# Mutational analysis of a nanobody designed against a YdhG-like protein

The target is a YdhG-like domain-containing protein from Bacteroidota.

Target sequence: MQKTKPKDIDEYISGFPKNIQDHLQEIRNTVKNAAPDATEAIKYDMPTFMLSGNLVHFAAFKNHIGFYPVPRNSDEFKEELSDFKGEKSTVQFSFDKPLPLDLIDRIVRYQVKKNLGK

Starting nanobody, numbered sequentially along the chain: EVQLVESGGGLVQPGRSLTLSCAASGFTFDDYAMGWYRQAPGKQRELVAAIGGMLADYIDSVRGRFTISRDNAKNSIYLQMNSLRPEDTALYYCARNSGGWYDEENYGYWGQGTQVTVSS

Predicted structure:
Amino acid sequence: MQKTKPKDIDEYISGFPKNIQDHLQEIRNTVKNAAPDATEAIKYDMPTFMLSGNLVHFAAFKNHIGFYPVPRNSDEFKEELSDFKGEKSTVQFSFDKPLPLDLIDRIVRYQVKKNLGK
Amino acid sequence: EVQLVESGGGLVQPGRSLTLSCAASGFTFDDYAMGWYRQAPGKQRELVAAIGGMLADYIDSVRGRFTISRDNAKNSIYLQMNSLRPEDTALYYCARNSGGWYDEENYGYWGQGTQVTVSS
């Protein structure tokens, strides 16, 4: 059967094994708590939160969850983000380690301020 | 009609670089993840690299040598291939990735492919 684009984050998450679903739901809930006014969408075939434009995106890969944007050049986050693989505005959360939900919460709150012009 | 047109393949010596391009049309480009696949003679087609918006991932044999990128204004994706090796010889296909980078599935649409041959 040819796969179809997921309509929403629930449908996206349902396509993964249980342990991956749990990780994805934890991130989703953390974003919702940090950005209660954001709305959910699917962009680029990825869970996306919208608040005055694109706020954050995340997706499951074979061995990790990718998340962006993240402020790697910010003095607040530079040291913590250096512990995580990724490129200049992305981060990878390995399935072999607990999700850093506190860090994710703080990143999302940073992005909310940025999208709303502080 | 969905169309995916690959270009940029060729014959190169080991250690050289190539850039592949894929022009997409017939669908809302920003709705989809995209990917590059390759098929060497006698082998199964394999995912090489995939990109959502800015999230990208690669198979281990190309990590650090290949870079996937996308330009949404041009409805295009690219594959920069550096330090090419004979084992990179394959027909390279552009595809809409299903967003299931986890399981390497796609939406069943392929371009015609562009041949990359790495040989001295």

All structures and binding outcomes here are computed predictions, not measurements.

1. Gly108Pro replaces a CDR3 glycine of the binder that grazes target Gln2. The predicted effect on binding is about neutral, and the starting sequence remains the working design. Pro108 makes no lasting target contact, and binder Tyr102 loses its contact with target Phe16. This peripheral position appears to tolerate a more rigid backbone without benefiting from it.

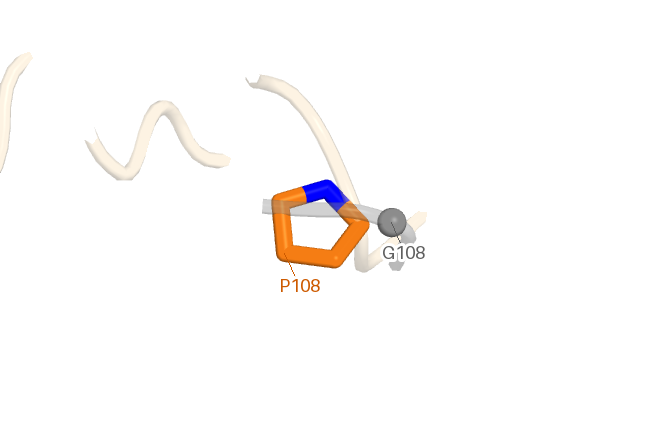
Gly108Pro, with the old binder laid onto the new pose, the old side chain gray and the new one orange; target residues, blue in other close-ups, are too distant to be drawn. Throughout, dashed lines are the polar contacts of just the one model drawn; a bond that most other predictions lack is treated as absent in the text.

2. Met54Lys changes a CDR2 residue that lies against target Tyr68 and hydrogen-bonds to it through the binder backbone. The mutation is predicted to leave the nanobody binding more tightly, and it enters the working design. Lys54 keeps both interactions, plausibly because its long aliphatic stem can stand in for methionine. The unchanged contacts do not explain the gain.

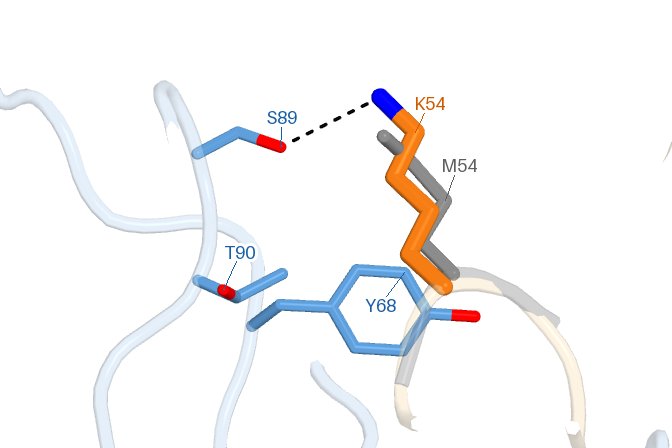
Met54Lys with target Tyr68, Ser89 and Thr90.

3. Asp31Ile/Tyr109His alters a CDR1 residue whose backbone hydrogen-bonds to those of target Tyr44 and Asp45, and a CDR3 residue that rests on target Gln2. Edited this way, the binder is expected to bind less strongly, and neither mutation is kept. Ile31 retains only the bond to Tyr44, while His109 has no persistent target contact. Either loss could account for the result.

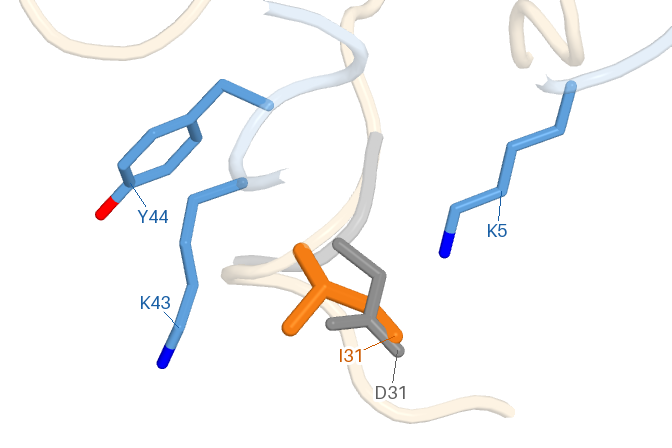
Asp31Ile with target Lys5, Lys43 and Tyr44.

4. Ala33Gly removes the methyl group of a CDR1 residue that sits against target Asp45 and forms a backbone hydrogen bond to it. The variant is predicted to be better able to bind and becomes the working design. Gly33 keeps that bond and also pairs with the backbone of target Tyr44. In CDR3, Glu105 gains contact with target Lys3, and Tyr107 gains a backbone hydrogen bond to target Gln2 and contact with target Lys5. Losing the methyl may let CDR1 settle closer to the target's Tyr44–Asp45 loop.

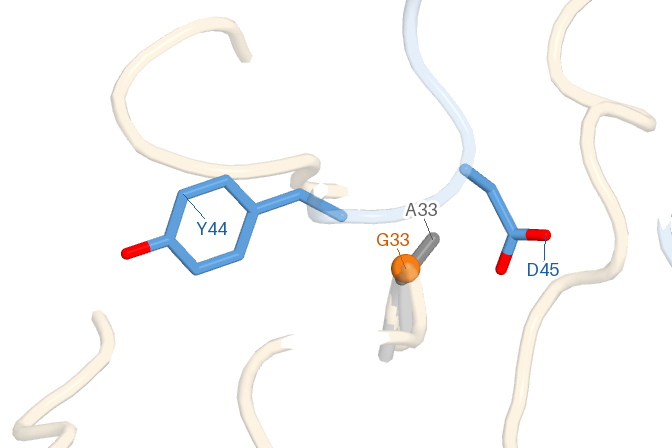
Ala33Gly with target Tyr44 and Asp45.

5. Gly33Ile/Gly108Leu replaces two binder glycines, the first hydrogen-bonded to target Tyr44 and Asp45, the second just reaching target Gln2. Modelled binding strength is far lower than for the working design, and both glycines stay. The variant cannot be placed reliably on the target. A branched side chain at position 33 could crowd the target loop, although its effect cannot be separated from that of Leu108.

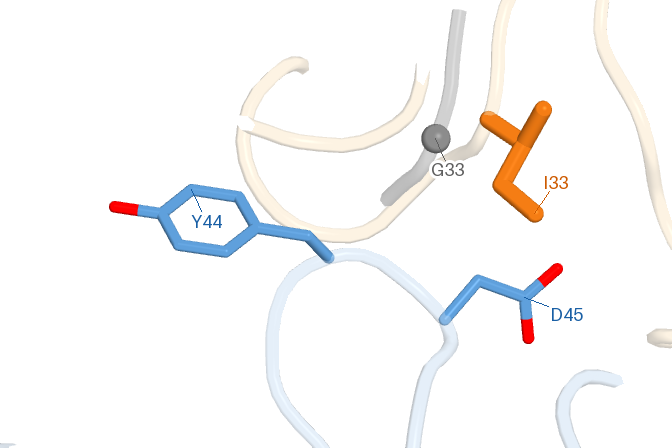
Gly33Ile with target Tyr44 and Asp45.

6. Gly53Tyr adds an aromatic ring where CDR2 lightly touches target Tyr44, Met46 and Tyr68. With this mutation, the complex is predicted to form less readily, so Gly53 is retained. Tyr53 lies against target Tyr44 and Tyr68, and binder Trp101 and Tyr102 pick up target Met46 and Phe61, respectively. However, the backbone hydrogen bonds from binder Lys54 to target Tyr68 and from binder Tyr107 to target Gln2 disappear. The added packing apparently does not repay the disturbance.

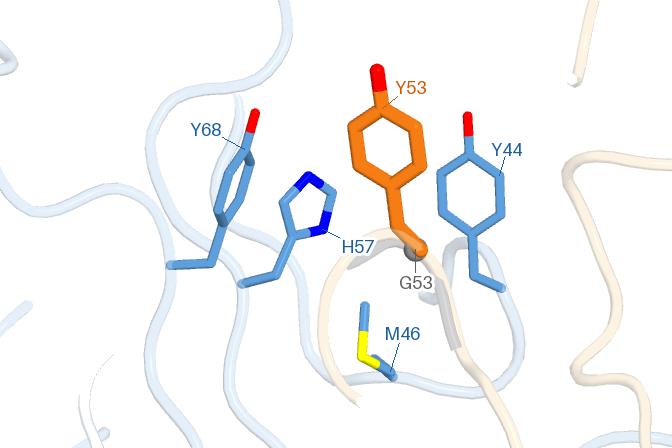
Gly53Tyr with target Tyr44, Met46, His57 and Tyr68.

7. Gly33Arg puts a long, positive side chain on the CDR1 residue whose backbone bonds to target Tyr44 and Asp45. The computed effect on binding is strongly detrimental, and the mutation is dropped. Arg33 forms a salt bridge with Asp45 in place of those bonds, while binder Asp30 and Arg70 lose their hold on Tyr44. A close backbone fit seems to matter more here than complementary charge.

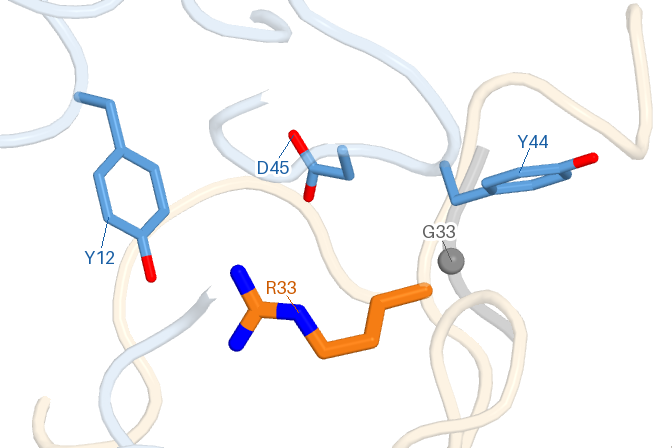
Gly33Arg with target Tyr12, Tyr44 and Asp45.

8. Trp101Phe shrinks a CDR3 aromatic that leans on target Phe61. By prediction, it leaves the nanobody binding about as tightly, and the working design keeps tryptophan. Phe101 only brushes target Phe61 and Lys62, but binder Tyr102 now meets Phe61. The neighboring ring may make up for the reduced contact.

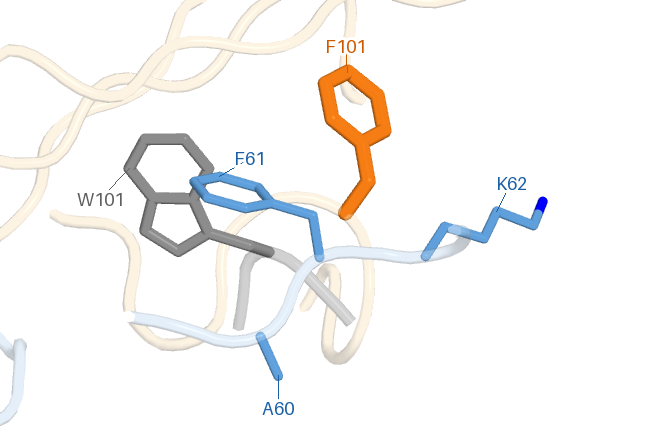
Trp101Phe with target Ala60, Phe61 and Lys62.

9. Leu55Lys changes the CDR2 residue nestled among target Met46, Phe58, Phe61, Gly66, Phe67, Tyr68 and Thr90. So edited, the binder is expected to bind much less strongly, and Leu55 stays. No dependable bound arrangement emerges. The likely cause is the cost of stripping water from a charged amine to bury it in a largely hydrophobic pocket.

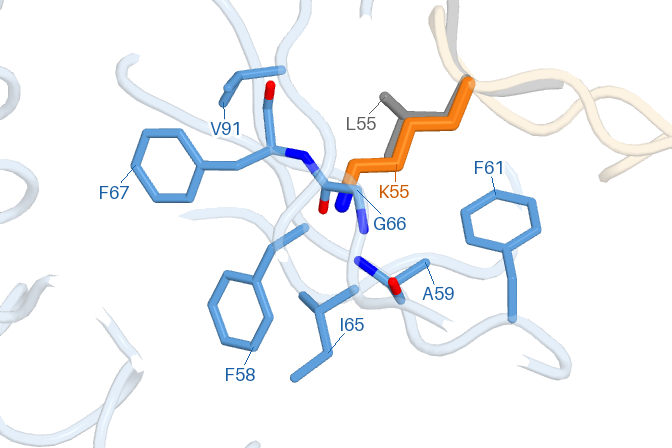
Leu55Lys laid onto the earlier design's pose, with target Phe58, Ala59, Phe61, Ile65, Gly66, Phe67 and Val91.

10. Asn97Arg/Glu104Asp alters two CDR3 residues, the first in marginal contact with target Asp45 and the second without a regular target partner. The variant is predicted to be better able to bind, and both mutations join the working design. Arg97 and Asp104 only skim target Asp45 and Lys62, respectively. New hydrogen bonds between backbones, however, link binder Gly99 to target Tyr44 and Asp45, and binder Trp101 to target Lys62. Binder Leu55 loses contact with target Phe58, and binder Tyr107 its bond to target Gln2. The pair may act indirectly by reshaping CDR3, and neither mutation can be credited alone.

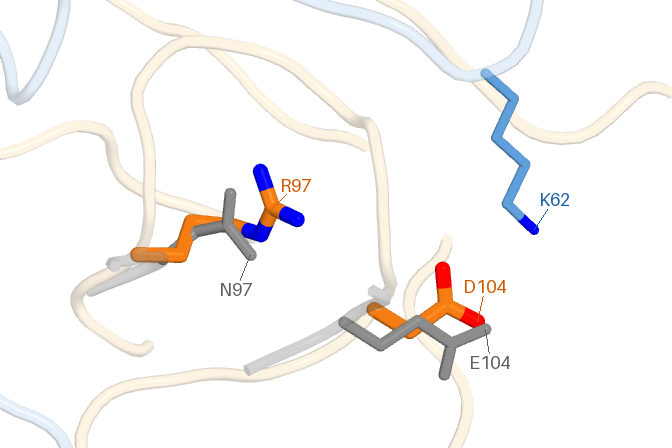
Asn97Arg/Glu104Asp with target Lys62.

11. Gly100Tyr enlarges a CDR3 residue that passes close to target Ala59, Ala60 and Phe61. Predicted binding strength is far below that of the working design, which is unchanged. Tyr100 reaches target Tyr12 and Phe16, but binder Gly99 loses its backbone pairing with target Tyr44 and Asp45, gaining a different bond to Asp45. Binder Trp101 also loses a backbone bond to target Ala60. Glycine probably permits a loop shape that tyrosine cannot adopt.

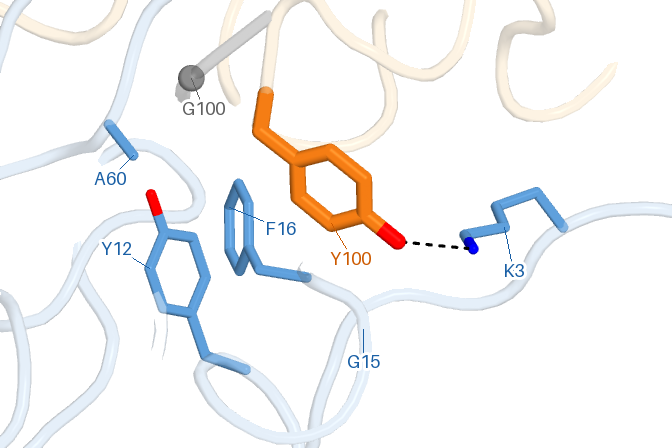
Gly100Tyr, with the old binder laid onto the new pose, beside target Lys3, Tyr12, Gly15, Phe16 and Ala60.

12. Asp57Ile/Gly108Tyr changes a CDR2 residue at the edge of target Phe61 and the CDR3 glycine that grazes target Gln2. With both mutations, the complex is expected to form far less readily, and neither is carried forward. The model gives no trustworthy placement of the binder, so contacts cannot explain the decline or assign it to one mutation.

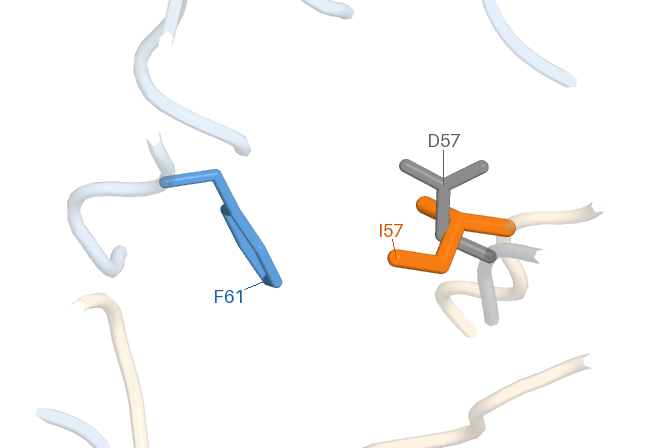
Asp57Ile with target Phe61.

13. Gly53Gln/Lys54Leu replaces adjacent CDR2 residues: the glycine lightly touches target Tyr44, Met46 and Tyr68, and the lysine holds Tyr68 by packing and a backbone hydrogen bond. The predicted effect on binding is severely detrimental, and the pair is discarded. The bound arrangement is too uncertain to assign contacts. Crowding at position 53 would agree with Gly53Tyr, but Leu54 may also contribute.

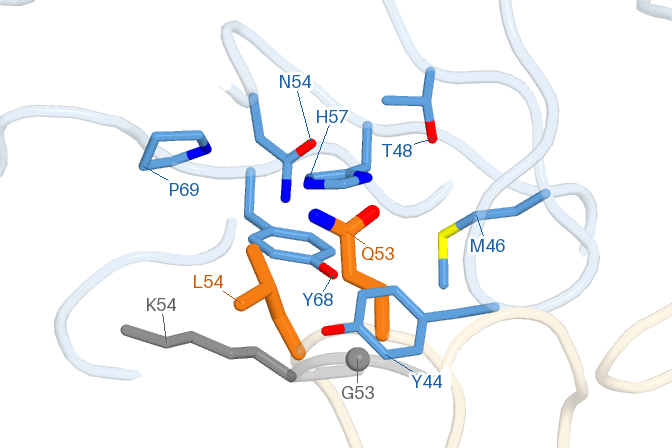
Gly53Gln/Lys54Leu laid onto the earlier design's pose, with target Tyr44, Met46, Thr48, Asn54, His57, Tyr68 and Pro69.

14. Tyr109Thr removes a CDR3 ring that has no persistent target contact in the working design. The nanobody is predicted to bind about as tightly, and Tyr109 is retained. Thr109 likewise has no regular partner. Binder Ser98 gains a hydrogen bond to the backbone of target Asp45, and binder Asp103 a salt bridge with target Lys3, without evident net benefit. Position 109 seems to contribute little in this design.

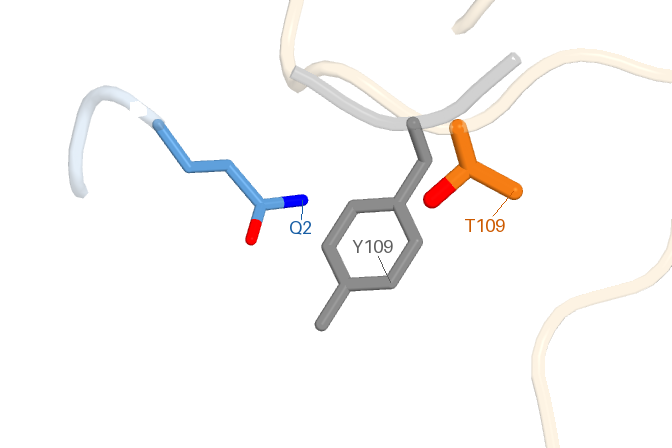
Tyr109Thr with target Gln2.

15. Ser98Asp/Tyr102Val alters a CDR3 serine that brushes target Tyr12, Tyr44 and Asp45, and a CDR3 tyrosine seated on target Phe16, Pro17 and Ile20. Edited this way, the binder is expected to bind far less strongly, and the working design stands. The binder shifts, leaving Asp98 in faint contact with target Gln2, Lys3, Thr4 and Asp45, and Val102 scarcely reaching Phe16 and Pro17. Binder Leu55 gains packing, but backbone pairing is lost between binder Gly99 and target Tyr44 and Asp45, and between binder Trp101 and target Ala60. Either removing the ring or adding negative charge near Asp45 could unseat CDR3.

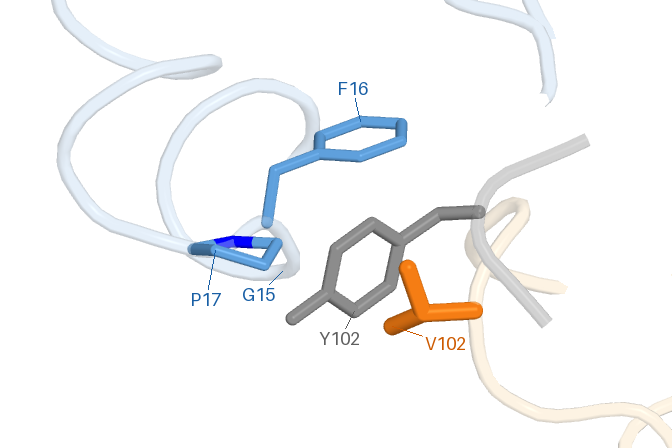
Tyr102Val, with the old binder laid onto the new pose, beside target Gly15, Phe16 and Pro17.

16. Ser98Phe places a large hydrophobic ring at the same binder position, where serine just meets target Tyr12, Tyr44 and Asp45. The variant is predicted to be less able to bind and is not kept. Phe98 fits against target Lys3, Pro6, Tyr12 and Phe16, while binder Gly99 loses its backbone bond to target Tyr44. Accommodating the ring probably pulls the adjacent backbone out of alignment.

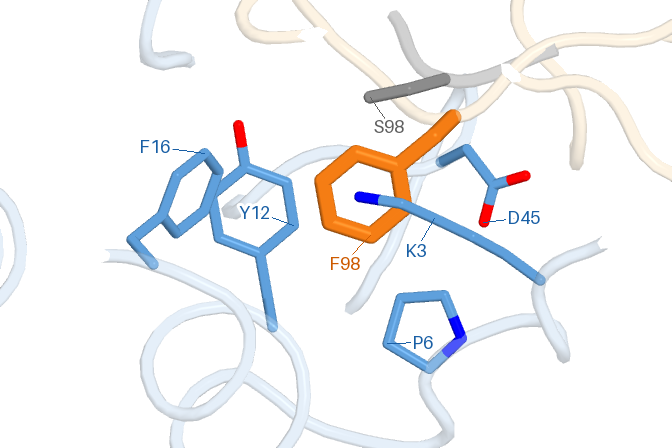
Ser98Phe with target Lys3, Pro6, Tyr12, Phe16 and Asp45.

17. Tyr102Phe removes the hydroxyl from the CDR3 ring that covers target Phe16, Pro17 and Ile20. Computed binding strength is much lower than for the working design, so tyrosine stays. Phe102 lies against target Phe61 and Lys62 instead, and the backbone bonds from binder Gly99 to target Tyr44 and from binder Trp101 to target Lys62 are lost. The hydroxyl may help orient the ring, although no hydrogen-bond partner for it is evident on the target.

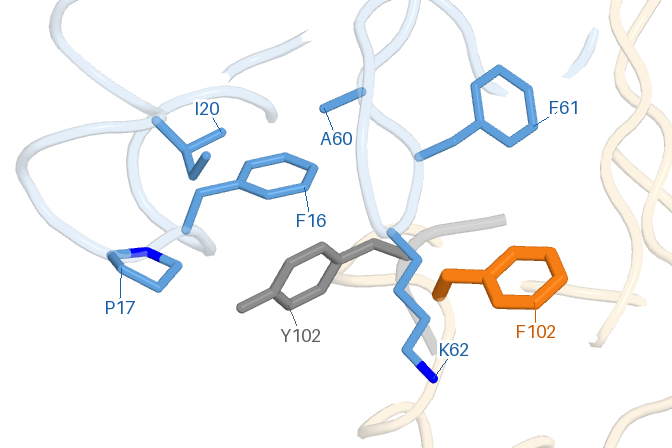
Tyr102Phe with target Phe16, Pro17, Ile20, Ala60, Phe61 and Lys62.

18. Leu55Ile moves the branch point of the CDR2 side chain enclosed by target Met46, Phe61, Gly66, Tyr68 and Thr90. After this mutation, the complex is predicted to form less readily, and leucine is retained. Ile55 loses Met46 while keeping the other contacts, which suggests that the pocket selects for shape as well as hydrophobicity.

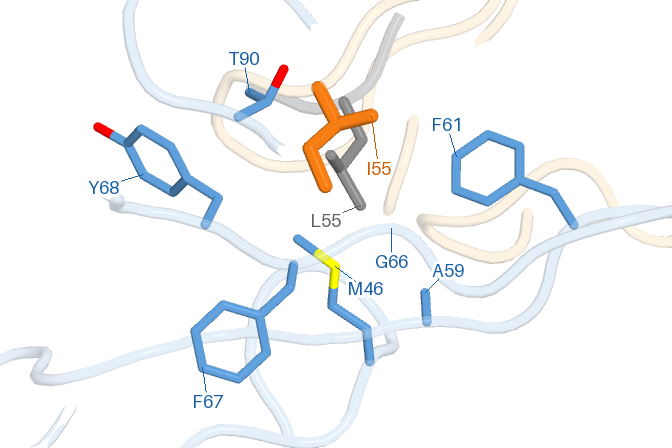
Leu55Ile with target Met46, Ala59, Phe61, Gly66, Phe67, Tyr68 and Thr90.

19. Lys54Met restores the original CDR2 residue where lysine rests on target Tyr68 and bonds to it through the backbone. The predicted effect on binding is about neutral, and Lys54 stays. Met54 makes the same interactions. The earlier advantage of lysine may depend on the surrounding sequence, which has since changed, but the contacts do not explain the difference.

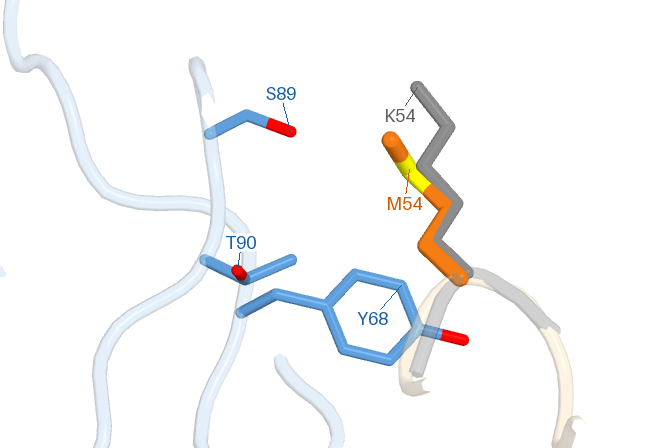
Lys54Met with target Tyr68, Ser89 and Thr90.

The best design overall carries Ala33Gly/Met54Lys/Asn97Arg/Glu104Asp. It is predicted to bind far better than the starting nanobody, and its interface is modelled with confidence.

Final sequence: EVQLVESGGGLVQPGRSLTLSCAASGFTFDDYGMGWYRQAPGKQRELVAAIGGKLADYIDSVRGRFTISRDNAKNSIYLQMNSLRPEDTALYYCARRSGGWYDDENYGYWGQGTQVTVSS

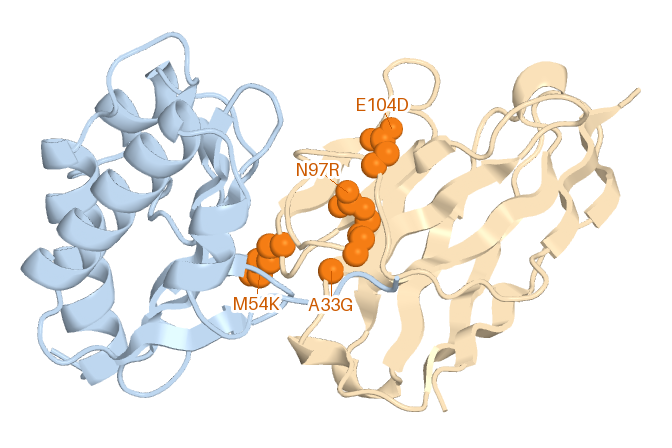
The whole final complex, with the target pale blue, the binder pale orange and the side chains that differ from the start as orange spheres.

The predictions favor a binder whose backbone lies close against the target's Tyr44–Asp45 loop. Binder Asp30, Asp31, Gly33 and Gly99 supply the backbone hydrogen bonds, and framework Arg70 and Asn72 also engage target Tyr44. Among the residues tried, glycine is preferred at binder positions 33, 53 and 100, and serine at 98. Binder Arg97 and Asp104 are favored as a pair, apparently for their influence on CDR3 shape.

Around this loop, the models favor leucine at binder position 55, in the pocket formed by target Met46, Phe61, Gly66, Tyr68 and Thr90, and tyrosine at 102, over target Phe16, Pro17 and Ile20. Binder position 54 accepts a long, unbranched lysine or methionine against target Tyr68. Binder Trp101 touches target Phe61 and pairs with the backbone on either side of it, and phenylalanine is tolerated there in an earlier design. Binder Tyr32 contacts target Lys5, and binder Tyr107 spans target Lys3 to Lys5 and bonds to Asp45, although no variant tests either tyrosine.

The predictions disfavor a positive charge or altered branching at binder position 55, loss of the hydroxyl at 102, and bulk at 33, 53, 98 or 100. At those small positions, extra packing or a new salt bridge comes with lost backbone hydrogen bonds and weaker predicted binding.